Student: A tryptophan sits beside a histidine, a tyrosine and a leucine on my target, an Imm26 family immunity protein from Sphingobacteriaceae. What does a minibinder need to fit this site?

The target sequence is: MLKQKEAPGAFFKVKIDECSHTYGRIIANNVYAFYDFKTDKDESDLSLIEQSKIIFKILVNHRPIKSGAWKIVGISELSNELKKTVPFFIQEIGNLSVCWIDRNGTRERAEFQECNGLERLAVWDQIHVEKRISDYYHGVQNKYSQGLELKIPTDMG

The starting binder is: MTRKVVIEKNGKRIVVKLVEENGRVNVFARVLEPDEDPDVPKPFEVLDEFPLEPGKLVKVNGLEVIL

Backbone model:
Amino acid sequence: MLKQKEAPGAFFKVKIDECSHTYGRIIANNVYAFYDFKTDKDESDLSLIEQSKIIFKILVNHRPIKSGAWKIVGISELSNELKKTVPFFIQEIGNLSVCWIDRNGTRERAEFQECNGLERLAVWDQIHVEKRISDYYHGVQNKYSQGLELKIPTDMG
Amino acid sequence: MTRKVVIEKNGKRIVVKLVEENGRVNVFARVLEPDEDPDVPKPFEVLDEFPLEPGKLVKVNGLEVIL
Repeated sequence: MLKQKEAPGAFFKVKIDECSHTYGRIIANNVYAFYDFKTDKDESDLSLIEQSKIIFKILVNHRPIKSGAWKIVGISELSNELKKTVPFFIQEIGNLSVCWIDRNGTRERAEFQECNGLERLAVWDQIHVEKRISDYYHGVQNKYSQGLELKIPTDMG
Repeated sequence: MTRKVVIEKNGKRIVVKLVEENGRVNVFARVLEPDEDPDVPKPFEVLDEFPLEPGKLVKVNGLEVIL
């Protein structure tokens, strides 16, 4: 297997089921976006993929890109919007009222409410990402993202 | 090289995963459900990265971790 060059702007193919796939995109180190572009055909026009909605942006380990399980299909320059740093929230283990927002490795204290709508600072593996995408297309809540949702801090004793 | 340890804080079991690569160690953690097998594959929270200093105690995300 030829090694794939990981670079911001690269699109890669992600299997959904036996007959269909979608695409993801490298937008920063370890930060990948996943498009709502379910199709049964290989798409060569990257601009069509780029015009579709992004379902989520998360941290993913590099293994599926490095192994070729997610094959890079092309690259284009990121839009200004996708160049913006993706924020991720942190809640202190054992003290859920202590929250932080991580932006590209820089962490700042945050109020609980500022974490709403953000992804948790957690790294996803290939199989969990693929399950989340499959769940999206089946209209089912993904148990991994549910387990990573912002937690209510009122249970501290 | 990957190492896992299970620790306890505030009555919760926490699996800490330490991934050593290129003279550095990345520290991850996941709070376990009651009686959950720590080896069940699920996403881990990213805690921090440190220079590899075997046996050094670091403090991260309210946890004390030995590298």

Tutor: Compare each candidate with the best design so far, the reference. The complexes are modelled and the binding outcomes predicted from them, so nothing here is measured. At the start, the binder's fourth strand pairs with the target's backbone at L121 and V123.

Student: Binder P43, in the loop before that strand, nestles against target W124, H128, Y144 and L148. Binder F44 makes the backbone hydrogen bond with V123. Would ordering P43G with F44L give me a better binder?

Tutor: No, the prediction is a far worse one, with no reliable placement on the target. Glycine probably gives up both proline's packing surface and its stiffness, though the two swaps can't be judged separately.

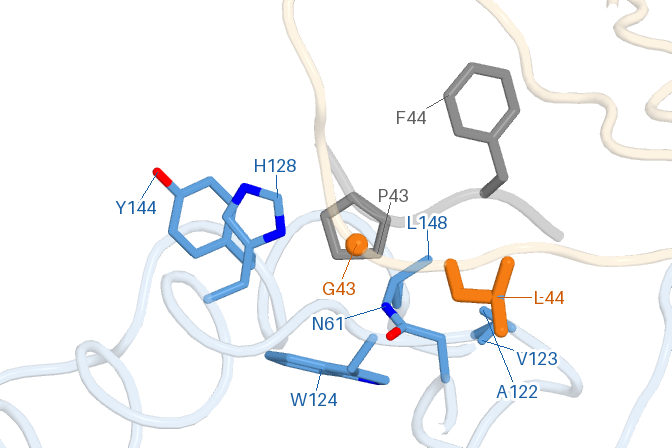
P43G and F44L overlaid on the reference pose, with old side chains gray, new ones orange, and target N61, A122, V123, W124, H128, Y144 and L148 blue. Only one of the repeated predictions is pictured each time, with dashes for its possible hydrogen bonds; some don't hold up in repeat predictions, and the text doesn't count them.

Student: Binder E45 lies against target R120 and forms a salt bridge with it. Would E45T be preferred over the reference?

Tutor: No, the reference is predicted to bind better. The candidate's position is uncertain, but a short, neutral threonine cannot keep the charge pairing with arginine, which is the likely cost.

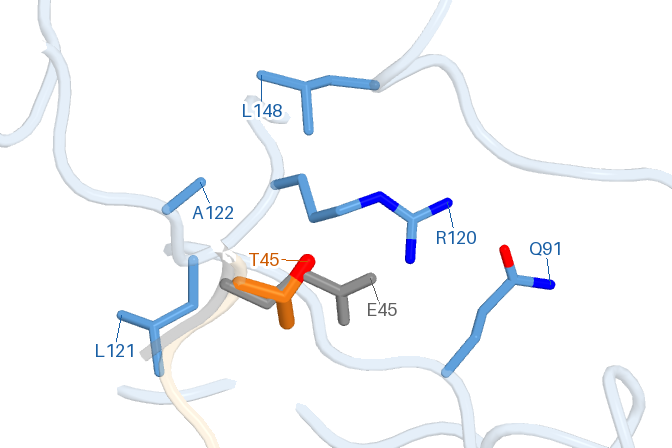
E45T with target Q91, R120, L121, A122 and L148.

Student: I'm planning F28Y, on the binder's third strand, where the phenylalanine touches target V123. What happens to binding?

Tutor: Predicted binding increases, and this candidate becomes the reference. Y28 still touches V123. Tyrosine keeps the ring and adds a hydroxyl, but no new contact explains the gain.

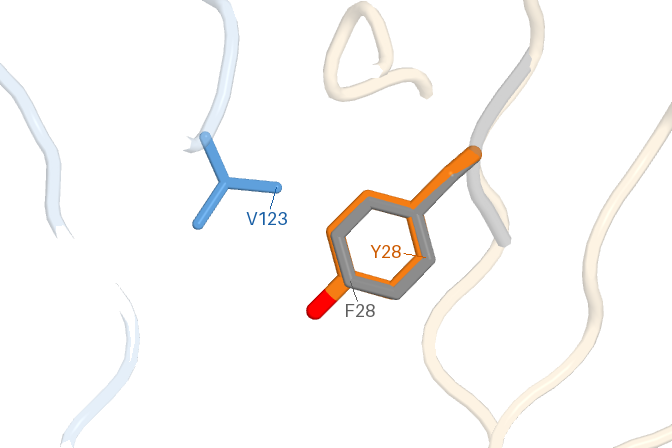
F28Y beside target V123.

Student: Binder D48, on the fourth strand, only grazes target R107. Would D48E give me a better binder than I have now?

Tutor: No, a much worse one is predicted, and it has no dependable bound arrangement. The charge is unchanged and the side chain just one carbon longer. So faint a contact doesn't account for the drop.

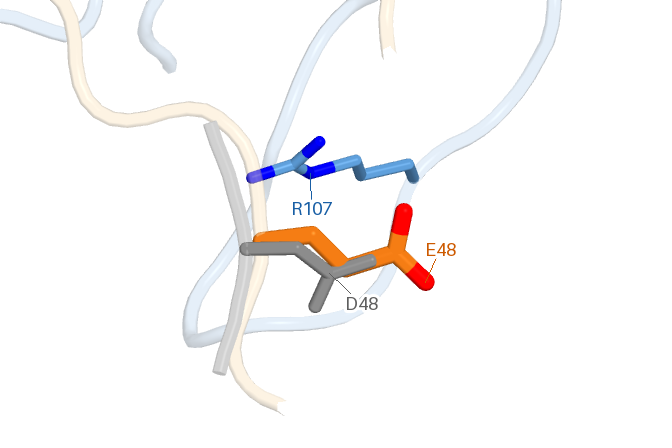
D48E beside target R107.

Student: Binder L47 hydrogen-bonds to target R107 through its backbone. Would L47S be preferred for engaging the target?

Tutor: No, the prediction strongly favors the reference and leaves the candidate's contacts unresolved. Serine has the same backbone groups, so I infer that leucine's nonpolar bulk matters, perhaps by holding the strand in position.

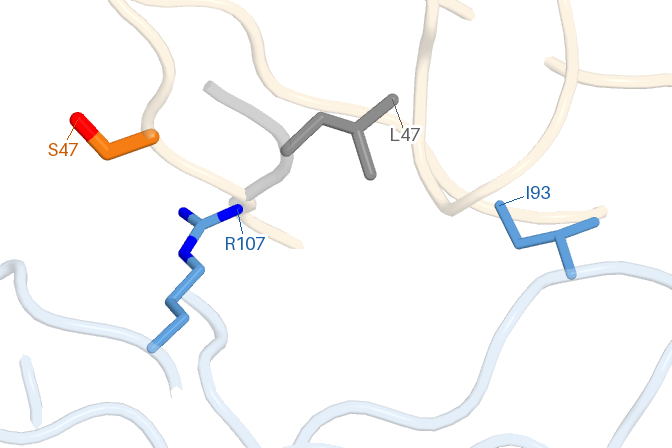
L47S overlaid on the reference pose, with target I93 and R107.

Student: Binder V46 pairs with target L121's backbone and rests against L121 and A122. Binder N61, in a loop, touches target E92 and I93 and hydrogen-bonds to I93's backbone. What happens with V46A and N61H together?

Tutor: Predicted binding falls sharply, and no trustworthy complex emerges. Alanine may leave a gap, and histidine may miss asparagine's hydrogen bond. Either or both could be responsible.

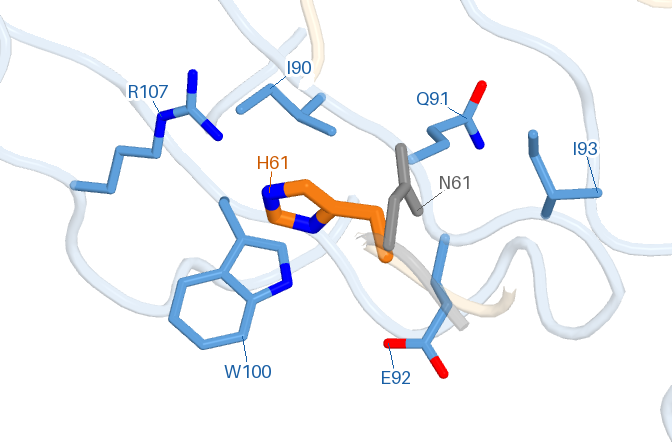
N61H with target I90, Q91, E92, I93, W100 and R107.

Student: Would ordering N61L alone, replacing that same asparagine beside target E92 and I93, get me a better binder?

Tutor: No, it is predicted to be far worse, with no clear way to sit on the target. Leucine is close to asparagine in size but has no amide, which suggests that the hydrogen bond to the target's backbone matters more than filling the space.

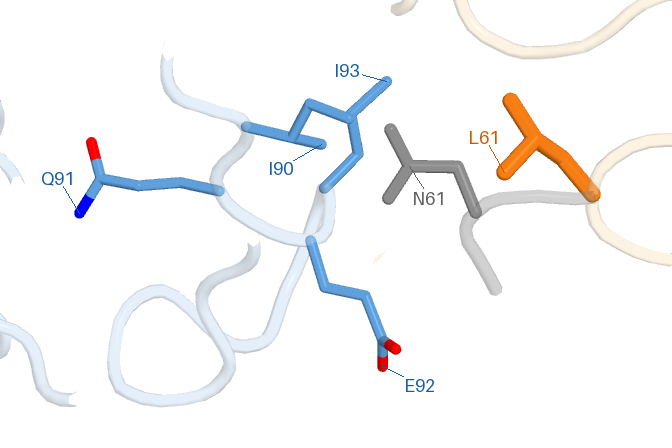
N61L overlaid on the reference pose, with target I90, Q91, E92 and I93.

Student: Next in that binder loop, G62 just brushes target E92. Would G62Y be preferred over the reference?

Tutor: No, the reference is expected to bind much better. The candidate can't be placed with any certainty. Glycine allows backbone angles that other residues resist, so tyrosine may distort the loop that presents N61, or simply crowd it.

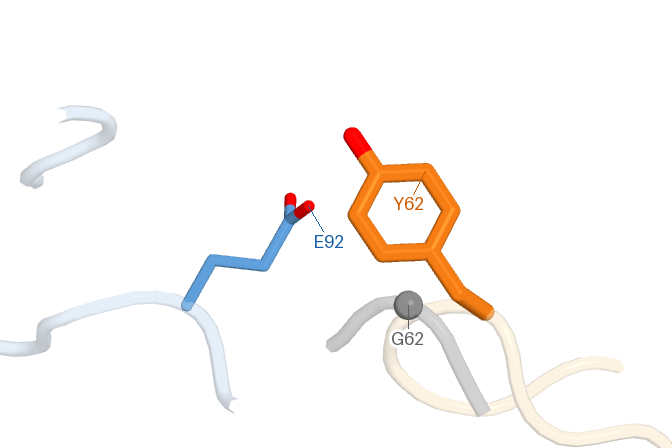
G62Y overlaid on the reference pose, beside target E92.

Student: Suppose I introduce V46F, where the binder's valine meets target L121 and A122. What happens to binding?

Tutor: Computed binding drops steeply, and the new contacts are unclear. Valine is compact and well suited to strands. A phenyl ring is probably too large to let the two backbones stay paired.

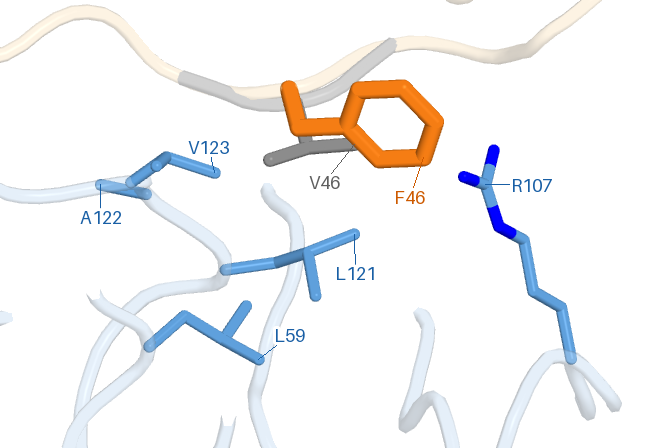
V46F with target L59, R107, L121, A122 and V123.

Student: Binder I14, on the second strand, leans on target I93. Would I get a better binder from I14V plus V46E, at that valine beside target L121 and A122?

Tutor: No, a far worse one by prediction, without a settled binding position. Glutamate would bring a charge against nonpolar side chains, and the shorter V14 might lose touch with I93. Neither swap is tested alone, so the blame stays open.

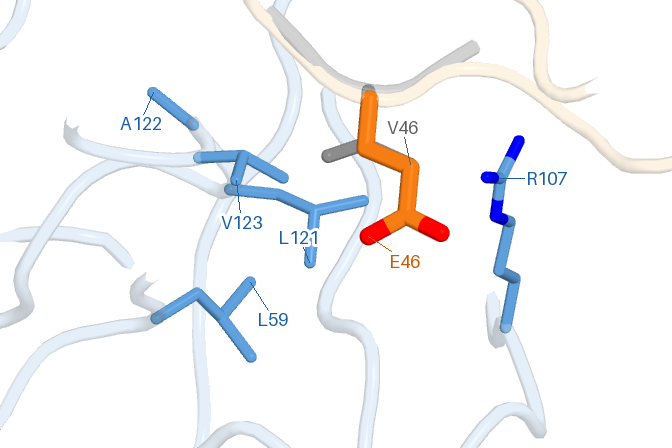
V46E with target L59, R107, L121, A122 and V123.

Student: Back to binder P43, among target W124, H128, Y144 and L148. Would P43F engage the target better than the reference does?

Tutor: No, the reference is far ahead in predicted binding, and the candidate finds no convincing fit. Aromatic neighbors don't guarantee room for another aromatic ring. Proline's small size and fixed backbone bend probably suit this cluster.

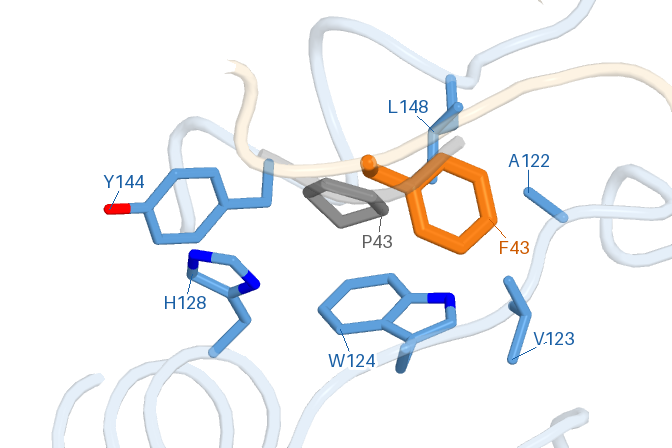
P43F overlaid on the reference pose, with target A122, V123, W124, H128, Y144 and L148.

Student: I'm planning D48Y with N61M. The binder's aspartate skims target R107, while its asparagine contacts target E92 and bonds to I93's backbone. What happens to binding?

Tutor: It is predicted to decrease greatly, leaving the complex poorly defined. Methionine, like leucine, can't replace the amide's hydrogen bond. But position 48 is sensitive even to glutamate, so either swap might be enough.

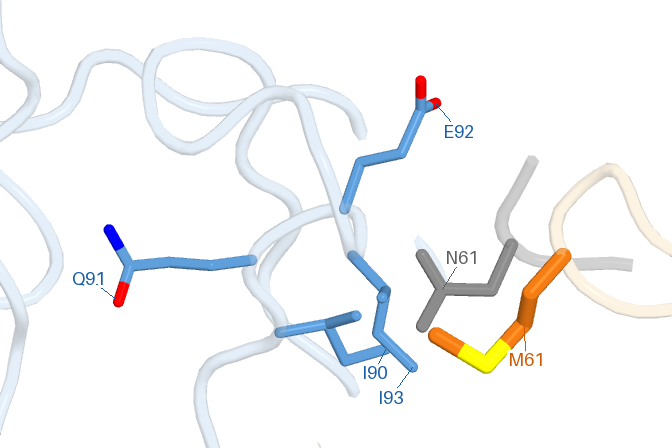
N61M overlaid on the reference pose, with target I90, Q91, E92 and I93.

Student: Would ordering E45A, at the binder's salt bridge to target R120, improve on what I have?

Tutor: No, expect a much worse binder, with no reliable modelled contacts. Both neutral replacements lose ground, which points to the charge. Threonine may lose less because it favors strands and keeps more surface than alanine.

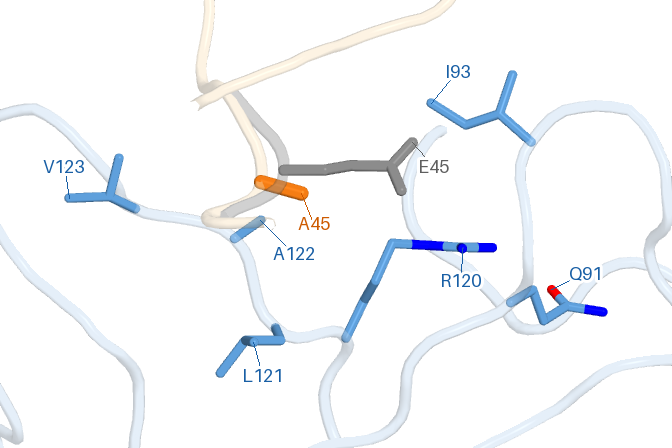
E45A overlaid on the reference pose, with target Q91, I93, R120, L121, A122 and V123.

Student: Binder L63, on the sixth strand, presses against target I93. Would L63D be preferred over the reference?

Tutor: No, the reference wins by a wide predicted margin, and where the candidate sits is uncertain. Binder L63, I14 and V31 make a nonpolar cradle for I93. Aspartate would probably shrink that surface and be costly to shield from water.

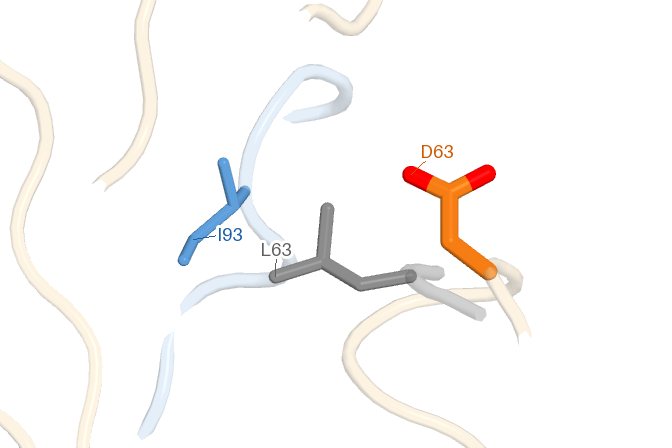
L63D beside target I93.

Student: Binder P41, in a loop, hydrogen-bonds through its backbone to target H128. What happens to binding if I introduce P41D?

Tutor: Predicted binding increases, so P41D joins F28Y in the reference. D41 keeps the backbone bond and adds a side-chain hydrogen bond to H128. It also lies near the like charge of target D125, but the added bond plausibly outweighs that repulsion.

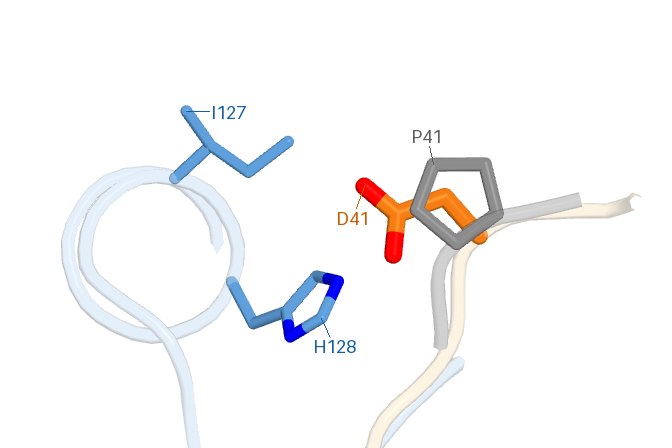
P41D with target I127 and H128.

Student: Would P43D give me a better binder, replacing the proline that touches target W124, H128, Y144 and L148?

Tutor: No, the prediction is far worse and offers no dependable pose. A charge is probably unwelcome in this largely nonpolar cluster. Aspartate also gives up proline's backbone constraint, as glycine and phenylalanine do.

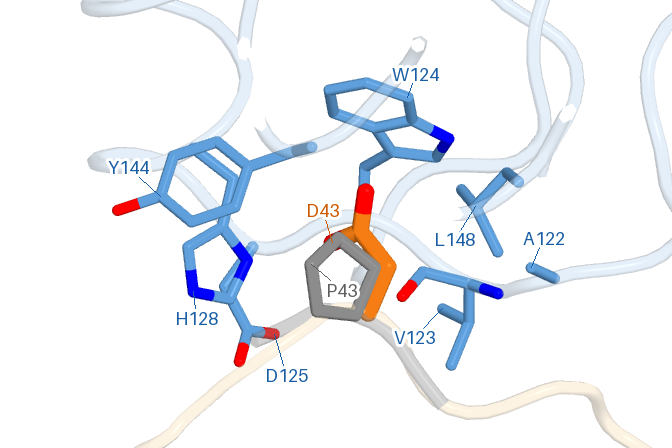
P43D overlaid on the reference pose, with target A122, V123, W124, D125, H128, Y144 and L148.

Student: Binder R30, on the third strand, makes no lasting contact with the target, and binder F44 pairs with target V123's backbone. Would R30H with F44Y be preferred over the reference?

Tutor: Yes, it is predicted to bind better, and both swaps are kept. H30 has no consistent target contact either, and Y44 retains the backbone pairing. Elsewhere, binder N61 gains a hydrogen bond to target Q91's backbone and a backbone-to-backbone bond with I93, while binder Y28 loses touch with V123. A small shift in seating may explain the gain, but neither swap can take the credit alone.

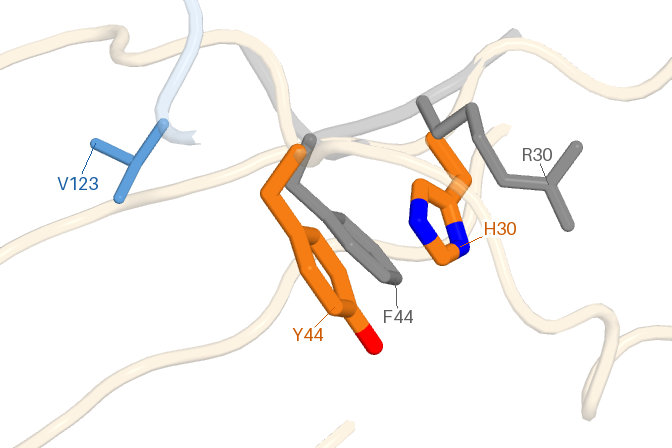
F44Y and R30H with target V123.

Student: Which design comes out best overall?

Tutor: That candidate, carrying F28Y, R30H, P41D and F44Y. It is predicted to bind far better than the start, and its interface is modelled with confidence.

Its sequence is: MTRKVVIEKNGKRIVVKLVEENGRVNVYAHVLEPDEDPDVDKPYEVLDEFPLEPGKLVKVNGLEVIL

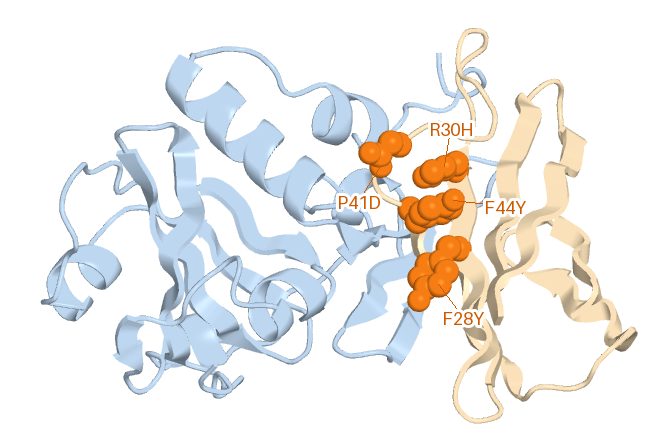
The whole final complex, target pale blue and binder pale orange, with the side chains changed by F28Y, R30H, P41D and F44Y as orange spheres.

Student: So what does this target want from a binder?

Tutor: The predictions favor a strand whose positions 44 and 46 pair with the backbone of target V123 and L121. Along it, they favor negatively charged E45 for target R120, compact, nonpolar V46 against target L121, A122 and V123, and L47, which in the final design touches target I93 as well as bonding to R107. Just before the strand, binder P43 fits the cluster around target W124, binder K42 lies against target Y144, and binder D41 offers target H128 a hydrogen-bond partner.

Around target I93, the favored design supplies nonpolar side chains, including I14 and V31, while the amides of binder N61 and N10 bond to the target's backbone at Q91, I93 and G94. Tyrosine is favored at binder position 28, and at 44 when paired with H30, for reasons the contacts leave unclear.

On the binder, the predictions argue against replacing P43, neutralizing E45, putting a large ring at 46 or 62, trading L47 for serine, or making N61 nonpolar. They also discourage a negative charge at 63, and probably at 46. Even a light contact such as D48 calls for caution, since a conservative swap there carries a large predicted cost.